The target is 6-carboxy-5,6,7,8-tetrahydropterin synthase from Lactococcus garvieae.

Target sequence: MKRIYRLKFYINASHAIRWEKGIGQKHNHTWEIVCEFKGLNDKFISFFEAEKVVRNILDKFEGTYLNETPTFQNINPTLENVTEVFFERLSQDIKKVDGQLVQVEIAEKPTHIFRIEAEDDL

Starting minibinder: SKLERYKARAEMYRRLYLAALAEGVDPADLATEAENGFYMLTTPKGRAEYYRSQYRWYRREYLEALAAQ

The predicted pose of the binder on its target:
């Protein structure tokens, strides 16, 4: 039996994709972020504490132009890269509340979704 | 601060815009919005169009933040 916690969040942020010879027009999105966790050693996790961990990361990006944030000045803020940055930070931070990140899924719009799943480790 | 950063960035993009125009770009030739959703940064015209858009954005954000004090 697997116990999986799923949390869903929405943030508003804009981005523009960098290309070799230029930069795309700025686009504003309502980003949908879905995170799944399991408890380390099958421990129960507080939804409230997990939400605080995720919100702490998201608050750095809410209402911003991603390209001009410190994180994305040197990282092209594609859907894929945004998802990877968030996965890496959340994977580290969720351990503070006895959690292990299972996956992150981000949609910049309903039809464009990217997902990163943790590799199995046992 | 947010106010100081926005002001500094608006000033930076204004200077970059003027520098791009100085490469021989007539302001009257600038498109009002990105062609095909894209700014070509390899040309002085494309850089001027991009820097103007960034200047306008940061100026707007700065003025809004200032008014909210």
């Amino acid at each position: 039996m697997k116990r999986i916690y799923r949390l869903k969040f929405y943030i508003n942020a804009s981005h523009a994709i960098r290309w070799e010879k230029g930069i795309g027009q700025k686009h504003n999105h309502t980003w949908e972020i879905v995170c799944e966790f399991k408890g380390l050693n099958d421990k129960f996790i507080s939804f409230f504490e997990a939400e605080k961990v995720v919100r702490n990361i998201l608050d750095k990006f809410e209402g911003t132009y991603l390209n001009e944030t410190p994180t994305f000045q040197n990282i092209n803020p594609t859907l894929e890269n945004v998802t990877e940055v968030f996965f890496e930070r959340l994977s580290q931070d969720i351990k503070k509340v006895d959690g292990q990140l299972v996956q992150v899924e981000i949609a910049e719009k309903p039809t464009h979704i990217f997902r990163i799943e943790a590799e199995d480790d046992l | 601060s947010k106010l100081e950063r926005y002001k500094a960035r608006a000033e930076m993009y204004r200077r970059l815009y003027l520098a791009a125009l100085a490469e021989g770009v007539d302001p009257a030739d600038l498109a009002t919005e990105a062609e095909n959703g894209f700014y070509m940064l390899t040309t002085p015209k494309g850089r001027a169009e991009y820097y103007r858009s960034q200047y306008r954005w940061y100026r707007r954000e700065y003025l809004e933040a200032l008014a909210a004090q």

All structures and binding changes here are computed, and none is confirmed by experiment.

What do the binder loop mutations F38I and M40D do to the starting design, the first incumbent?

Prediction: The variant binds more weakly and has no reliable pose. In the incumbent, F38 rests against target W19, G22 and I23, and M40 against target K21. Both replacements are smaller, but neither can be singled out.

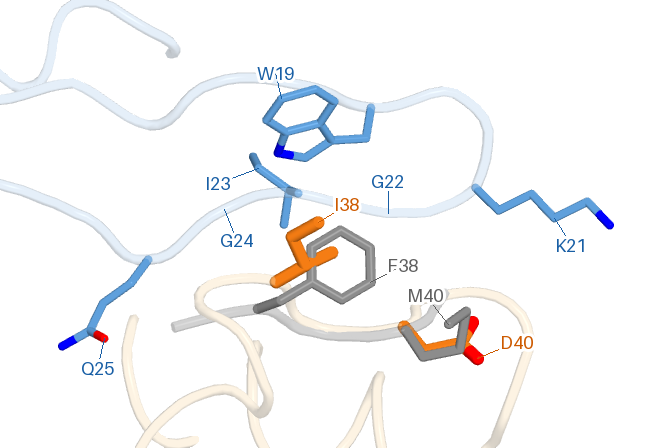
F38I and M40D near target W19 and K21–Q25, with old side chains gray, new ones orange and target residues blue. Throughout, dashed lines are the polar contacts of just the one model drawn; the discussion ignores those that don't recur across predictions.

What if M40D is paired with Q54M, in the binder's second helix?

Prediction: The effect is positive, and this variant becomes the incumbent. Q54 only grazes target Y65 and E68, whereas M54 packs against Y65, plausibly because its nonpolar chain suits the ring. D40 keeps little of methionine's contact with target K21, though their charges are complementary.

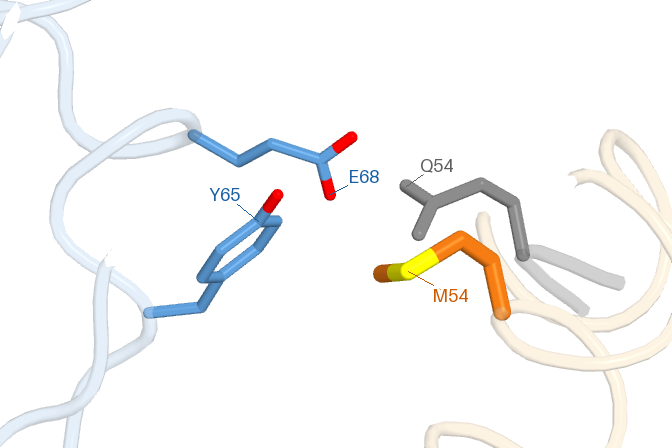
Q54M beside target Y65 and E68.

How does the binder fare with loop mutation T42S plus S53Y and M54F in the second helix?

Prediction: It binds more weakly, so the incumbent stays. S42 trades packing on target K21 for a backbone hydrogen bond, Y53 brushes target K26, and F54 reaches both K26 and Y65. Binder A34 loses contact with target Q25. The added aromatic contacts bring no net benefit.

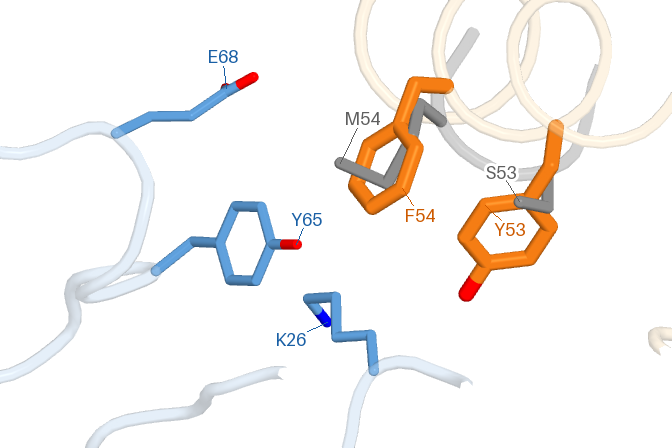
M54F and S53Y near target K26, Y65 and E68.

What follows from Y6F in the first helix, with G37Y and Y39S in the loop?

Prediction: Binding is much weaker, with no dependable pose. The incumbent's G37 and Y39 form backbone hydrogen bonds with target Q25 and I23, respectively, and Y39 packs against both. Losing glycine's flexibility or the ring at 39 could unsettle this pairing. Y6 only skims target G63.

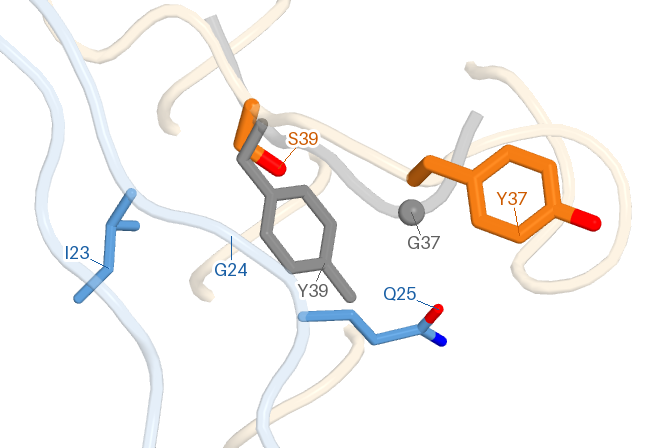
Y39S and G37Y alongside target I23, G24 and Q25.

Do the helix mutations K2R, R9L and M54F help or hurt?

Prediction: The effect is strongly negative, and the pose is uncertain. Binder K2 has no steady contact to lose, while M54 packs on target Y65. R9 lies against target E68 and hydrogen-bonds to its backbone, which leucine's side chain cannot do, making R9L a plausible contributor.

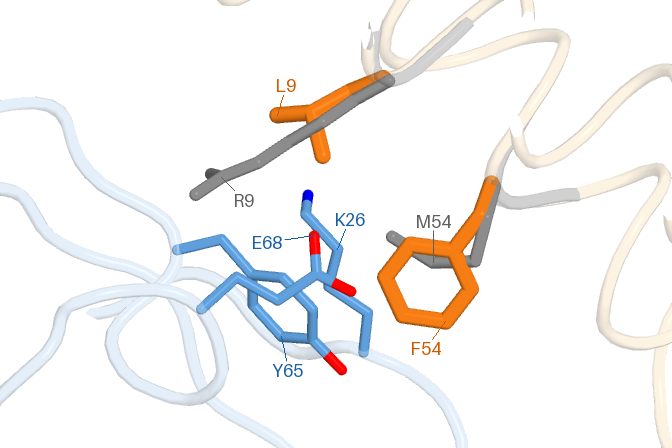
M54F and R9L, overlaid on the incumbent's pose, near target K26, Y65 and E68.

What about D40Q in the loop with Y50H in the second helix?

Prediction: Binding is essentially unchanged, and the incumbent remains. Like aspartate, Q40 hardly meets target K21, and H50 packs on target I23 as tyrosine does. A smaller ring seems adequate in this setting.

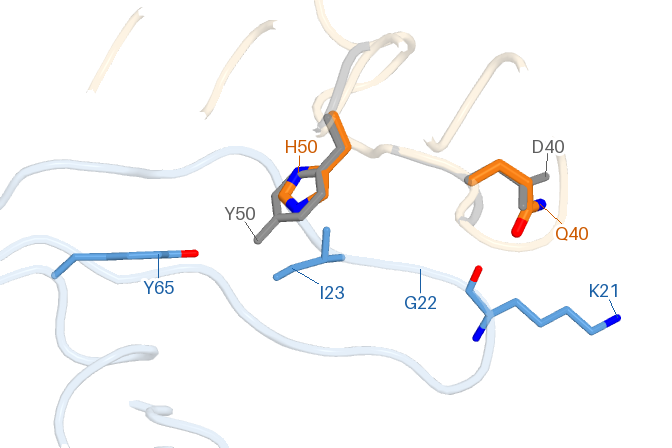
Y50H and D40Q near target K21–I23 and Y65.

What comes of loop mutation F38R with S53A and W57D in the second helix?

Prediction: The variant binds far more tightly and becomes the incumbent. W57's packing on target K26 and Y65 gives way to a salt bridge between D57 and K26, suggesting that this lysine favors an acidic partner. R38 keeps only target W19, and position 53 still has no steady contact.

Binder Y39 gains a hydrogen bond with target W19 involving the backbone, Y50 gains one to target Y65, and D40 packs on target K21. R9's bond to the target E68 backbone and A34's contact with target Q25 disappear. No single mutation can claim the gain.

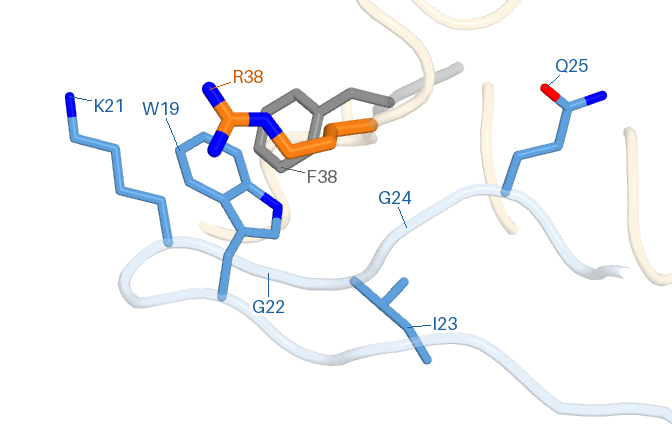
F38R near target W19 and K21–Q25.

How do the neighboring loop mutations G37S and R38I fare?

Prediction: Their effect is strongly negative. S37 retains the backbone bond to target Q25, and I38 still meets target W19. However, binder Y39 loses its bond to W19, D40 its packing on target K21, and L41 its packing on target G22. The loop may need glycine's flexibility to seat properly.

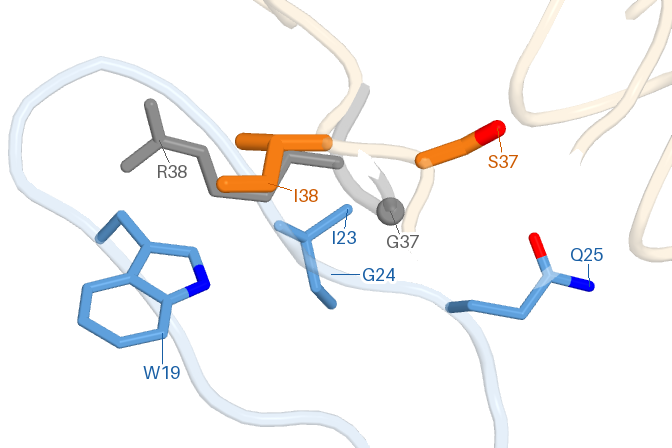
R38I and G37S near target W19 and I23–Q25.

What happens with R9E in the first helix and D40Y and L41F in the loop?

Prediction: Much weaker binding results, without a trustworthy pose. R9E turns the salt-bridge partner of target E68 into a like charge, which probably repels it. The new rings may also crowd the loop, where D40 rests on target K21 and L41 bonds to its backbone while packing on target G22 and I23.

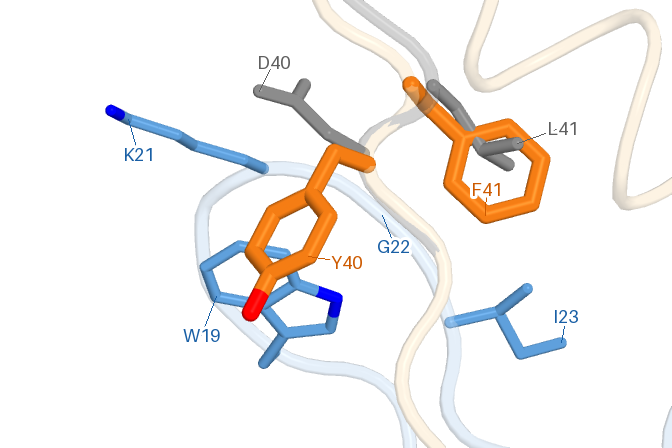
L41F and D40Y, overlaid on the incumbent's pose, near target W19 and K21–I23.

What does R38I do alongside M54T in the second helix?

Prediction: The variant binds more tightly and takes over as incumbent. I38 adds target G22 to its W19 contact, while T54 largely withdraws from target K26 and Y65. Binder Y58 now packs on K26, Y39 packs on target Q25, and Y6 hydrogen-bonds to the target G63 backbone.

Binder G37 and Y39 lose their bonds to target Q25 and W19, and D40 loosens from target K21. Since I38 also appears in two losing variants, its value seems to depend on the accompanying mutations.

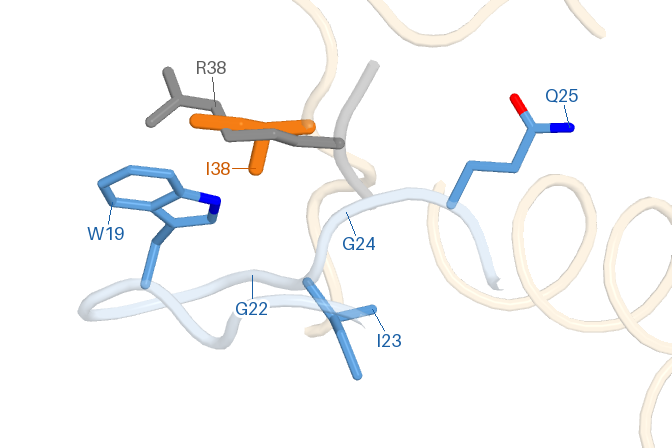
R38I beside target W19 and G22–Q25.

What is the effect of K2R in the first helix with Y39F and L41M in the loop?

Prediction: It is positive, and all three carry into the new incumbent. R2 preserves lysine's salt bridge to target E62. F39 keeps its backbone bond to target I23 and packing on G24 and Q25, so the hydroxyl appears dispensable. M41 keeps its backbone bond to target K21 and packing on G22 and I23. These unchanged contacts do not explain the gain.

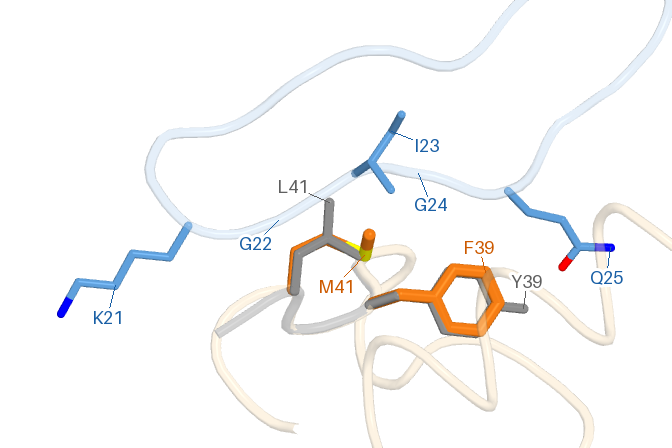
Y39F and L41M along target K21–Q25.

How does the binder respond to I38F and D40M, which restore two starting loop residues?

Prediction: It binds far more weakly. F38 adds contact with target I23, M40 packs on target K21, and G37 regains its bond to target Q25. Yet binder F39 loses target G24, and Y58 loses target K26. The bulkier pair may shift the binder at its other contacts' expense.

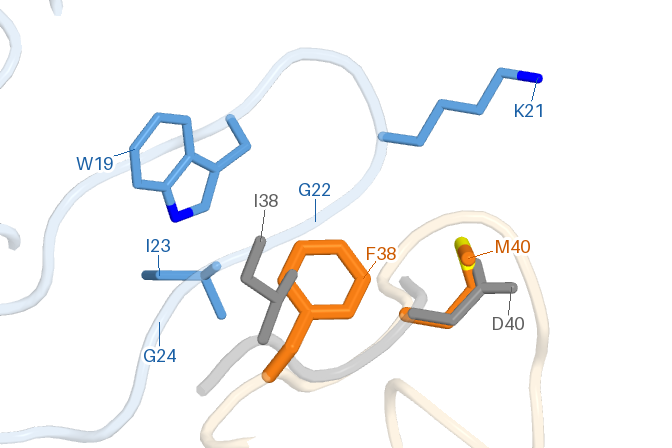
I38F and D40M near target W19 and K21–G24.

What do R5Q and D57K, one in each helix, bring?

Prediction: The effect is strongly negative, leaving no credible pose. In the incumbent, R5 hydrogen-bonds to the target G63 backbone and D57 pairs with target K26. Glutamine may fall short of G63, and a lysine at 57 would likely repel K26.

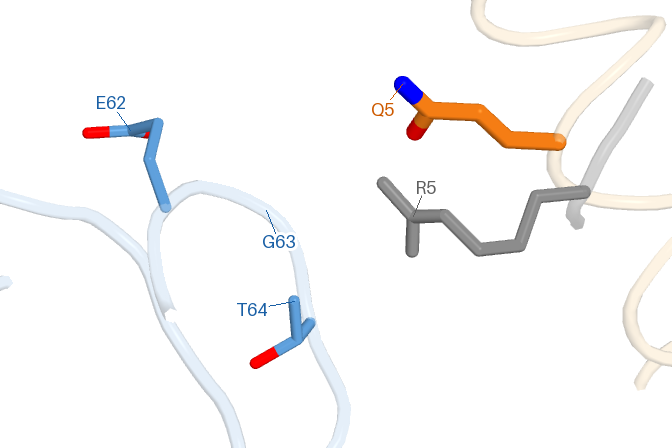
R5Q near target E62, G63 and T64.

What about A34G in the loop with Y58H in the second helix?

Prediction: Binding is much weaker. Position 34 has no steady target contact either way. H58 still packs on target K26 and Y65 but loses tyrosine's packing and hydrogen bond with target E68, probably because it is shorter. Glycine could also loosen the loop.

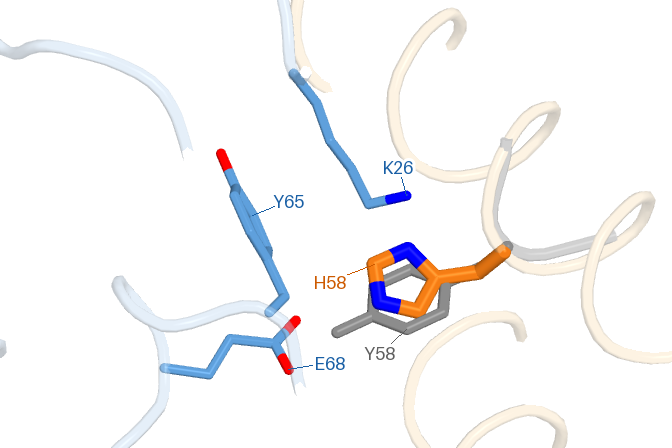
Y58H beside target K26, Y65 and E68.

What results from Y13W in the first helix with I38E and D40N in the loop?

Prediction: This variant binds far more weakly. W13 keeps the hydrogen bond and packing with target E68 and adds Y65. E38 retains target W19 but loses G22, and N40, like aspartate, scarcely reaches target K21. Binder R2 loses its salt bridge to target E62, Y6 its bond to target G63, and R9 its packing on E68. The larger ring may displace the first helix.

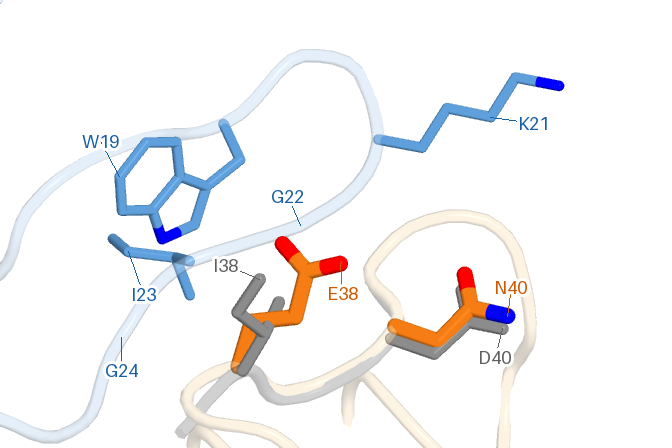
I38E and D40N near target W19 and K21–G24.

How do T42Y in the loop and Y50A in the second helix fare?

Prediction: Their effect is strongly negative, and no pose is convincing. The incumbent's Y50 packs on target I23 and hydrogen-bonds to target Y65, both likely beyond alanine's reach. Tyrosine may also be too bulky where T42 meets target K21.

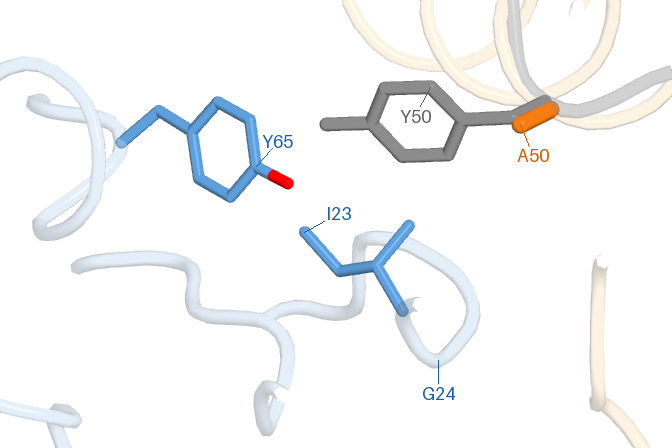
Y50A, overlaid on the incumbent's pose, near target I23, G24 and Y65.

The best design overall carries K2R, F38I, Y39F, M40D, L41M, S53A, Q54T and W57D. It has a confidently modelled interface and is predicted to bind far more tightly than the start.

Final sequence: SRLERYKARAEMYRRLYLAALAEGVDPADLATEAENGIFDMTTPKGRAEYYRATYRDYRREYLEALAAQ

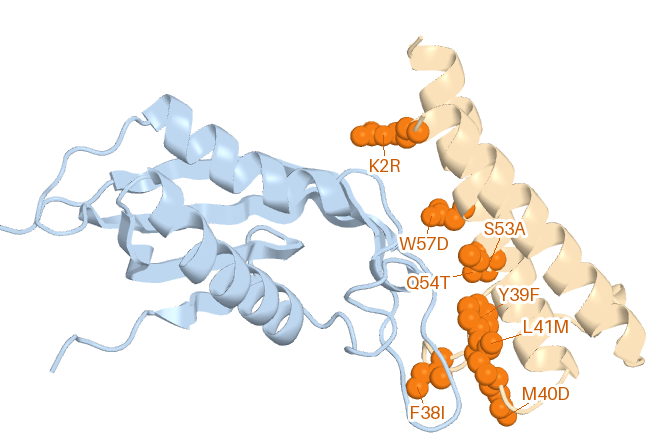
The final complex, with the target pale blue, the binder pale orange and side chains that differ from the start as orange spheres.

The predictions favor a binder loop that pairs backbones with target K21 and I23 through positions 41 and 39. Nonpolar I38, F39 and M41 cover target W19 and G22–Q25, with glycine kept at 37, aspartate at 40 and threonine at 42 against target K21.

On the first helix, they favor basic R2 and R9 opposite target E62 and E68, with R5 and Y6 donating hydrogen bonds to the target G63 backbone. On the second, acidic D57 and E61 face target K26, and a ring at 50 covers target I23. Binder Y13 and Y58 both hydrogen-bond to target E68.

The predictions disfavor variants that reverse the charge at 9 or 57, replace G37, shrink 39, 50 or 58 to serine, alanine or histidine, respectively, or put phenylalanine at 54. Every variant combines mutations, so these individual preferences remain inferences.